# Shaping a Minibinder Against an SCP2 Domain

The target was an SCP2 domain-containing protein from Actinomycetota. Its site combined a hydrophobic patch with a largely polar helix face, and a 64-residue minibinder approached it with two helices. Every structure and outcome here was computed rather than measured, so effects on binding are only informed guesses.

Target sequence: MHIDDEAFFVGLADELNAHPEQFKVLGDADMVAALVMRKTDGDFAVRIAFEGLRVEAVAEIPAADAALADYYLDGPFTAWQAMFDDILANGSASGRLTINSLALLGTDIRLRGDDPMGVDKFSRFNQTLQEYLDGAARTAVAAS

Starting binder: PRRRRRRRRAEEDRDELMLRVARRTIRYLEAALANGGASDSVRRQLRYLKYELRIIEARKAARQ

Modelled complex:
Amino acid sequence: MHIDDEAFFVGLADELNAHPEQFKVLGDADMVAALVMRKTDGDFAVRIAFEGLRVEAVAEIPAADAALADYYLDGPFTAWQAMFDDILANGSASGRLTINSLALLGTDIRLRGDDPMGVDKFSRFNQTLQEYLDGAARTAVAAS
Amino acid sequence: PRRRRRRRRAEEDRDELMLRVARRTIRYLEAALANGGASDSVRRQLRYLKYELRIIEARKAARQ
């Protein structure tokens, strides 16, 4: 599983969009989030746009453009890989390896954004983002 | 000394941001459960967030 690849995140979007009812309790989302994976051989960044119960757009972007999103989550590739490894092992991210836990403690993945109103969208929609990322457990099974 | 005060203020501002984010996230997830959303993952996340909020609060208090 290559998580530093636009196609991986497009696959997560296809999985979420195929099962929108599972997010009904979380309500409609309205956010543009960016994920930044820092690597020694070149950073990977992806922008993901949520509207309603769907992901409307996924695009790899330059890491410098992550600041144009409502918020971005910025951390080393190994932290991102650890979260996705946990998703594969358990079907969903567990406690301390959720994006909330990683971002709030500031030890692995950092929540960033220049506009407090944009950053507040993380507070509102981070569980929707986590459910999107958890889709990796299902897309990995389909690819095997 | 002015540069050192700005560094400490920036660290305090970041802690305040993280506390705001954690508290708001907790409120949003509690509202989701109250509206009839039964989800073990949301309940687990609430438990971990409340524990982590206490860690952040203790860390901030230790700096005062």
């Amino acid at each position: 599983m290559h998580i530093d690849d636009e196609a991986f995140f497009v696959g997560l979007a296809d999985e979420l969009n195929a099962h929108p009812e599972q997010f009904k309790v979380l309500g409609d989302a309205d956010m543009v989030a960016a994920l930044v994976m820092r690597k020694t051989d070149g950073d990977f960044a992806v922008r993901i746009a949520f509207e309603g119960l769907r992901v409307e757009a996924v695009a790899e972007i330059p890491a410098a453009d992550a600041a144009l999103a409502d918020y971005y989550l910025d951390g080393p590739f190994t932290a991102w890989q650890a979260m996705f490894d946990d998703i594969l092992a358990n079907g969903s991210a567990s406690g301390r390896l959720t994006i909330n836990s990683l971002a709030l403690l500031g030890t692995d993945i950092r929540l960033r954004g220049d506009d407090p109103m944009g950053v507040d969208k993380f507070s509102r929609f981070n569980q929707t983002l986590q459910e999107y990322l958890d889709g990796a457990a299902r897309t990995a099974v389909a690819a095997s | 000394p002015r540069r050192r005060r700005r560094r400490r203020r920036a660290e305090e501002d970041r802690d305040e941001l993280m506390l705001r984010v954690a508290r708001r996230t907790i409120r949003y997830l509690e509202a989701a459960l109250a509206n009839g959303g039964a989800s073990d993952s949301v309940r687990r996340q609430l438990r971990y967030l409340k524990y982590e909020l206490r860690i952040i609060e203790a860390r901030k208090a230790a700096r005062q």

The target's patch comprised Leu104, Leu105, Leu111 and Phe122, while its polar face ran from Asp120 to Gln127. Each step was compared with the working design, the best so far.

## 1. Arg24→Lys

Arg24→Lys, in the binder's first helix, ranked about the same and was not kept. Lysine preserved arginine's salt bridge to the target's Asp120 and also touched Ser123, so either positive side chain seemed adequate.

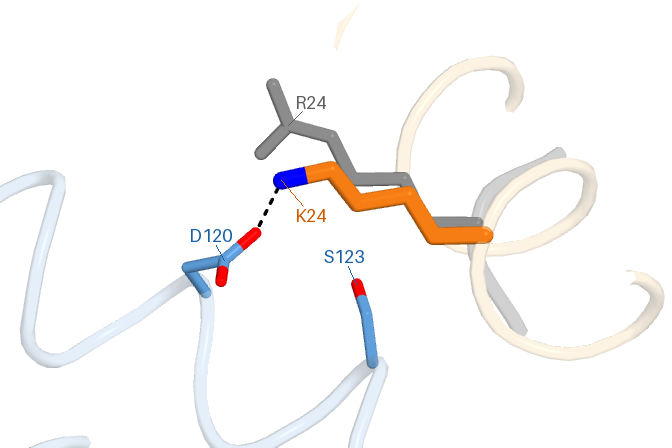
Arg24→Lys near Asp120 and Ser123, with the old side chain gray, the new one orange and target residues blue. Throughout, dashed lines are the polar contacts of just the one model drawn; some don't hold up in repeat predictions, and the text doesn't count them.

## 2. Met18→Tyr

Met18→Tyr, also in the first helix, ranked worse and was dropped. Methionine had rested against the target's Leu104 and Leu111, but the tyrosine variant could not be placed reliably. A rigid ring may have fitted poorly where a flexible chain could adapt.

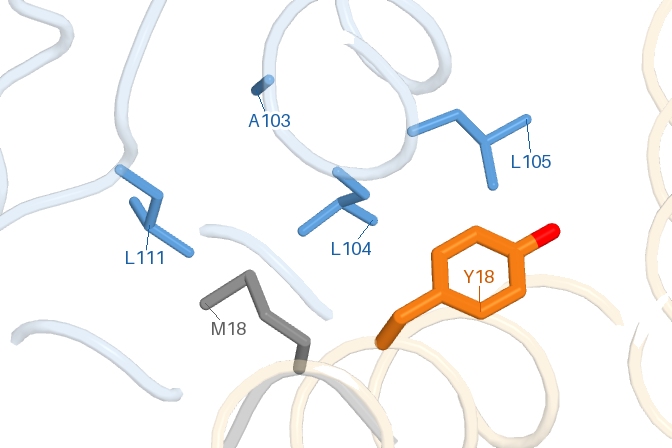
Met18→Tyr beside the target's Ala103, Leu104, Leu105 and Leu111.

## 3. Ala22→Tyr and Leu49→Ile

With Ala22→Tyr in the first helix and Leu49→Ile in the second, the binder ranked worse, and neither stayed. Both original residues had met the target's Leu104, Leu49 only faintly. The new binding arrangement was uncertain; crowding by tyrosine was plausible, but either replacement could have been responsible.

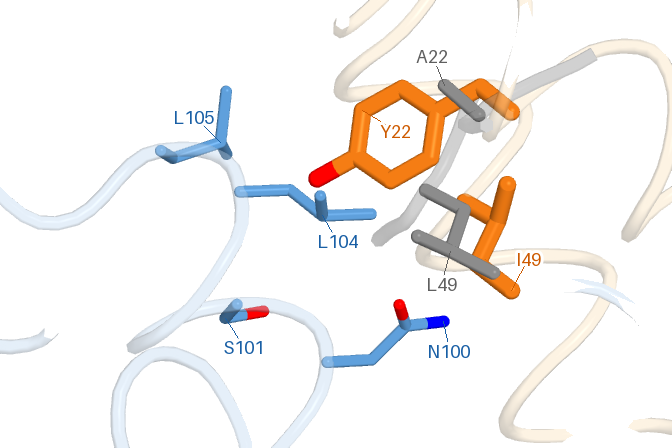
Ala22→Tyr and Leu49→Ile near the target's Asn100, Ser101, Leu104 and Leu105.

## 4. Arg44→Gln and Leu49→Met

The second-helix pair Arg44→Gln and Leu49→Met ranked worse and was discarded. Arg44 had only grazed the target's Ser92, and Leu49 its Leu104. Such light contacts did not explain why the variant lacked a dependable placement.

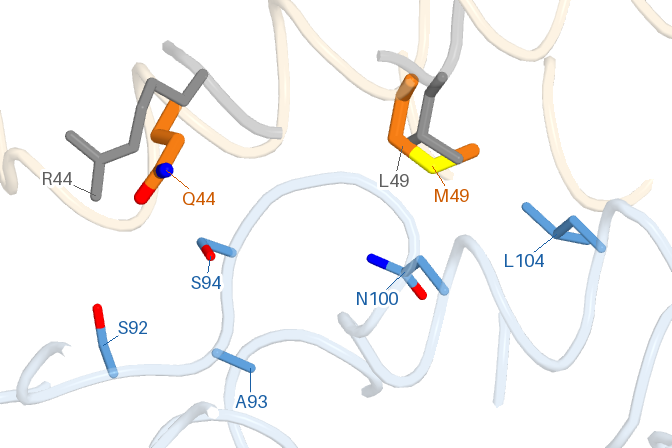
Arg44→Gln and Leu49→Met near the target's Ser92, Asn100 and Leu104.

## 5. Ile56→Leu

Ile56→Leu, late in the second helix, ranked better and entered the working design. Isoleucine had reached the target's Leu104, whereas leucine reached Leu105 as well. Branching farther from the backbone probably let a side chain of equal size cover more of the patch.

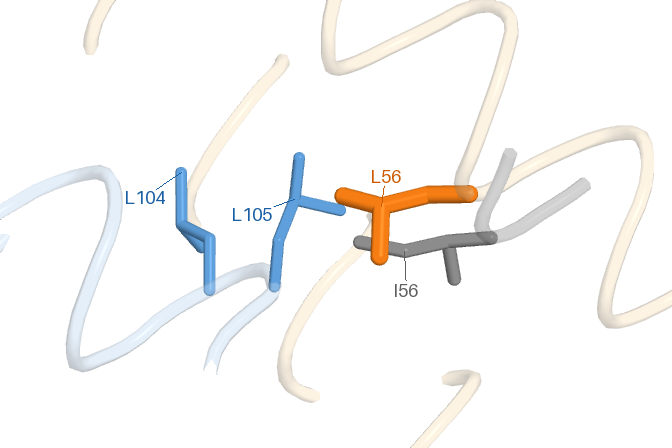
Ile56→Leu beside the target's Leu104 and Leu105.

## 6. Tyr48→His and Leu49→Gln

Tyr48→His with Leu49→Gln, midway along the second helix, ranked worse and was set aside. Tyr48 had lain against the target's Gly95 and Leu49 against Asn100, but the variant's position was unclear. Losing nonpolar surface at 49 may have mattered, although the pair could not be separated.

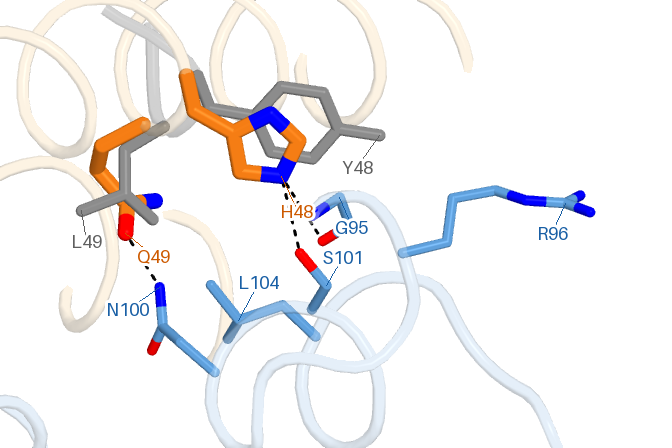
Tyr48→His and Leu49→Gln near the target's Gly95, Arg96 and Asn100.

## 7. Met18→Lys

Met18→Lys left the ranking essentially unchanged, so methionine stayed. Lysine gave up the target's Leu111 but still lay along Leu104 and hydrogen-bonded to its backbone. Taken with the tyrosine result, this suggested that position 18 suited a long, flexible chain.

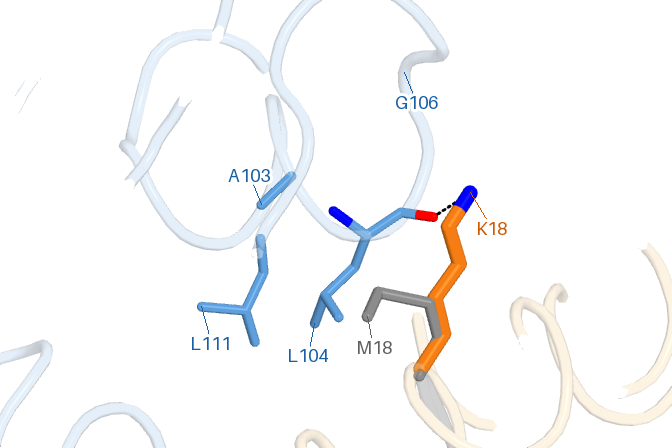
Met18→Lys beside the target's Ala103, Leu104, Gly106 and Leu111.

## 8. Gln45→Asn and Glu52→Ile

Gln45→Asn and Glu52→Ile, both in the second helix, ranked better and were carried forward. Asn45 hydrogen-bonded to the target's Gln127, which glutamine had by then merely touched. Ile52 lost glutamate's hydrogen bond to the target's Ser101 but added Leu104 to its contacts with Ser101 and Leu105.

Elsewhere, the binder's Val21 gained the target's Leu111, while the binder's Leu56 lost Leu105. Exchanging a charge for hydrocarbon beside leucines made chemical sense, though neither replacement was tested alone.

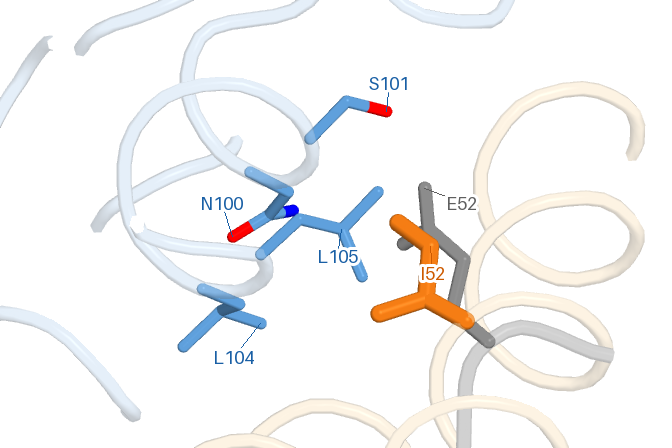
Glu52→Ile among the target's Asn100, Ser101, Leu104 and Leu105.

## 9. Ala22→Phe and Arg44→Lys

Combining Ala22→Phe with Arg44→Lys ranked far worse, and both were abandoned. Ala22 had brushed the target's Leu104, and Arg44 had hydrogen-bonded to its Ser92; afterwards no trustworthy arrangement emerged. A ring at 22 had again accompanied a decline, hinting at limited room, but position 44 had changed too.

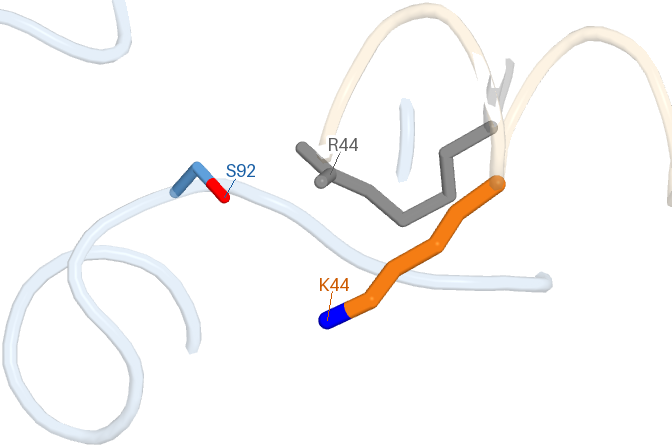
Arg44→Lys beside the target's Ser92.

## 10. Ile52→Tyr

Ile52→Tyr ranked worse, so isoleucine remained. Tyrosine still met the target's Ser101 and Leu105 but missed Leu104, as glutamate had. A compact aliphatic group apparently fitted this leucine pair more closely.

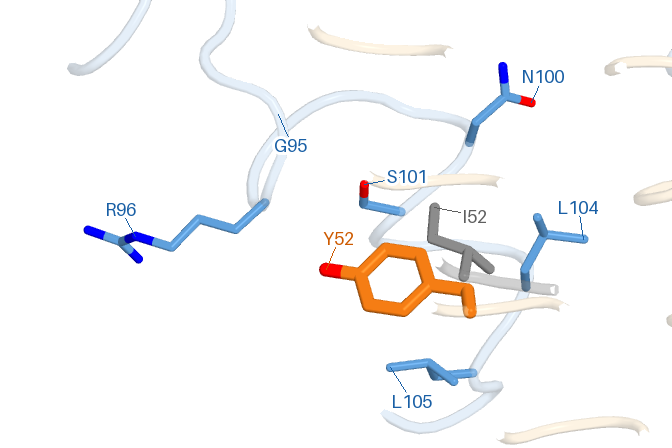
Ile52→Tyr near the target's Ser101, Leu104 and Leu105.

## 11. Tyr48→Glu

On making Tyr48→Glu, the design ranked better, and glutamate was retained. Tyrosine had leaned on the target's loop at Gly95 and Arg96, whereas glutamate touched Thr98 and hydrogen-bonded to Thr98 and Asn100. Their hydroxyl and amide groups were natural partners for a carboxylate, which probably explained the gain.

The binder's first helix also adjusted. Its Val21 backbone and Thr25 formed hydrogen bonds to the target's Ser123, and its Tyr28 to Asp120, while its Leu29 lost touch with Gln127.

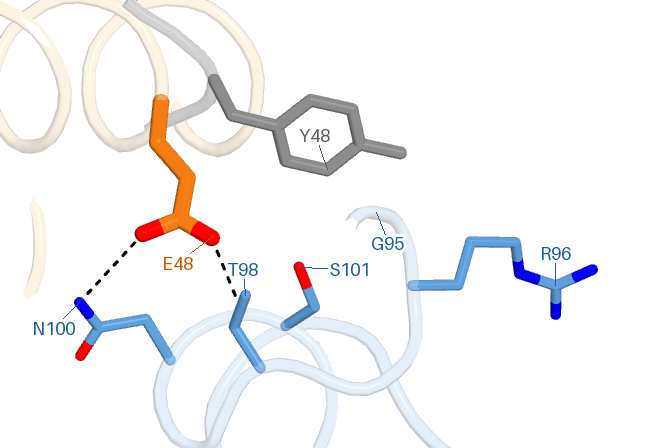
Tyr48→Glu near the target's Gly95, Arg96, Thr98 and Asn100.

## 12. Ala32→His and Ser41→Leu

Ala32→His, late in the first helix, and Ser41→Leu, early in the second, together ranked better and joined the working design. Alanine had made no lasting contact, but histidine met the target's Leu26 and hydrogen-bonded to its Val25 backbone. Leu41 traded serine's hydrogen bond to the target's Gln127 for contacts with Gln22, Leu26 and Glu131.

The hydrogen bond from the binder's Thr25 also moved to the backbone of the target's Ser123. The wider interface likely helped, though the credit could not be divided between the replacements.

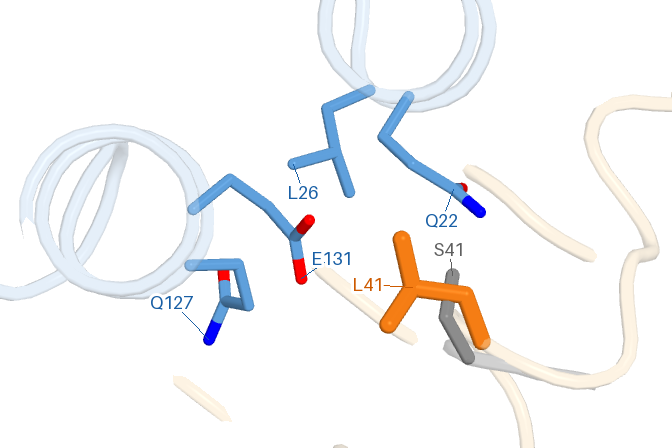
Ser41→Leu among the target's Gln22, Leu26, Gln127 and Glu131.

## 13. Leu17→Trp and Ile55→Val

Leu17→Trp in the first helix with Ile55→Val in the second ranked worse and was not adopted. Tryptophan pressed against the target's Leu111 and Val119, which leucine had only skimmed, and reached Arg112. The smaller Val55 still met the target's Leu105.

However, the binder's Thr25 lost hydrogen bonds to the target's Asn126 and Ser123 backbone, returning to the Ser123 side chain. That shift, or thinner coverage of Leu105, may have outweighed the added contacts.

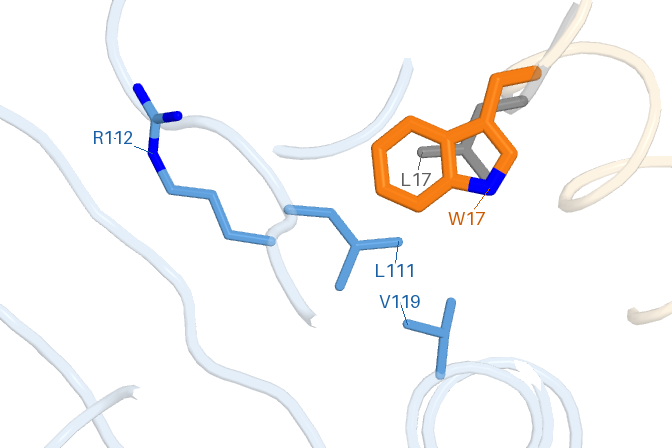
Leu17→Trp beside the target's Leu111, Arg112 and Val119.

## 14. Val21→Asp

Val21→Asp, in the middle of the first helix, ranked far worse and was rejected. Valine had nestled among the target's Leu104, Leu111 and Phe122, with its backbone hydrogen-bonded to Ser123. Aspartate left no convincing model of the complex, probably because burying a charge among hydrophobic residues is costly.

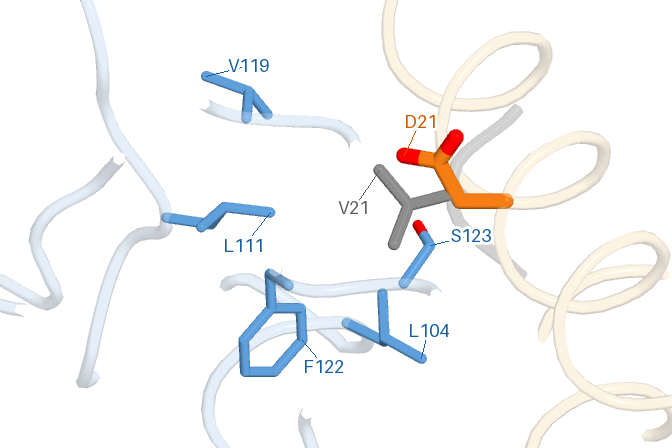
Val21→Asp near the target's Leu104, Leu111, Phe122 and Ser123.

## 15. Ala58→Val

Ala58→Val, near the second helix's end, ranked level with the working design and was left out. Neither residue held a contact with the target, so the extra hydrocarbon presumably had nothing to engage.

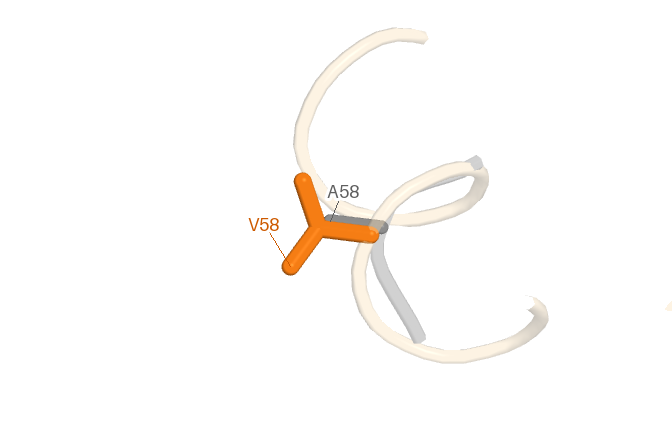
Ala58→Val, with no target residue close enough to draw.

## 16. Arg5→Glu

Arg5→Glu, near the start of the first helix, made no appreciable difference to the ranking, and arginine stayed. Both residues lacked a persistent target partner, which likely explained why even a charge reversal was tolerated.

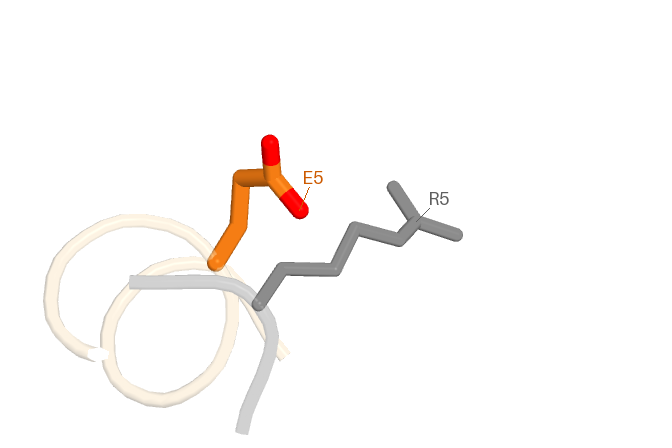
Arg5→Glu, with no target residue near enough to show.

## 17. Tyr28→Trp and Asn45→Leu

Tyr28→Trp in the first helix and Asn45→Leu in the second ranked far worse, leaving the working design unchanged. Tyrosine had hydrogen-bonded to the target's Asp120 and covered Asp120, Ser123 and Arg124; tryptophan kept only Arg124. Leu45 touched the target's Gln127, as asparagine by then did, and the binder's Val21 gained contact with Ser123. Losing tyrosine's hydroxyl and fit was the likelier cause, but it was not isolated.

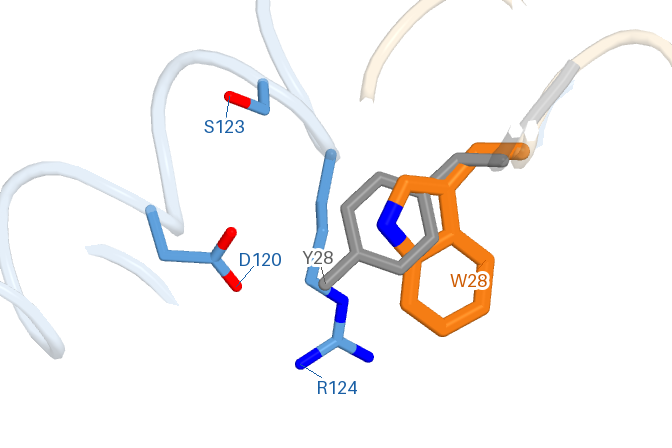
Tyr28→Trp beside the target's Asp120, Ser123 and Arg124.

## The final design

The best design came from step 12 and carried Ala32→His, Ser41→Leu, Gln45→Asn, Tyr48→Glu, Glu52→Ile and Ile56→Leu. It ranked far better than the start, with a confidently predicted interface.

Final binder: PRRRRRRRRAEEDRDELMLRVARRTIRYLEAHLANGGASDLVRRNLRELKYILRILEARKAARQ

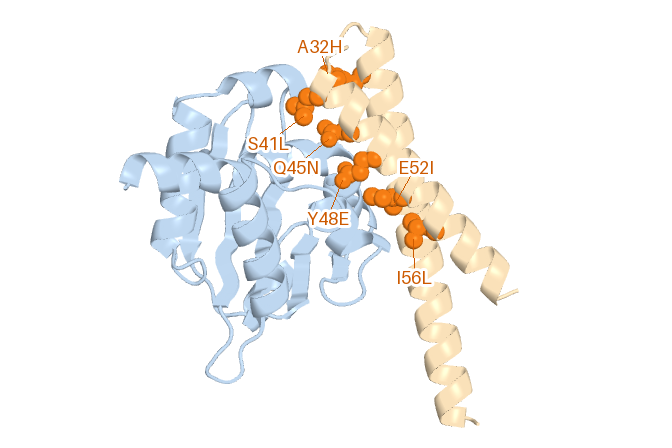
The final complex, with the target pale blue, the binder pale orange and side chains differing from the start as orange spheres.

## What this target wants

The predictions favored aliphatic side chains over the target's hydrophobic patch. The binder's Val21 and a flexible chain at 18 covered the Leu104 and Leu111 side, while Ile52, Ile55 and Leu56 gathered around Leu105.

Around that core, they favored matched polar groups: a positive residue at binder position 24 and tyrosine at 28 for the target's Asp120, threonine at 25 for Ser123 and Asn126, and glutamate at 48 for Thr98 and Asn100. The binder's His32 and Leu41, favored as a pair, extended the interface to the target's Leu26.

The predictions disfavored aspartate at binder position 21 and tyrosine at 18 or 52. Rings at 22, tryptophan at 17 or 28, and replacements of Arg44 or Leu49 also warranted caution, though each was seen only alongside another change.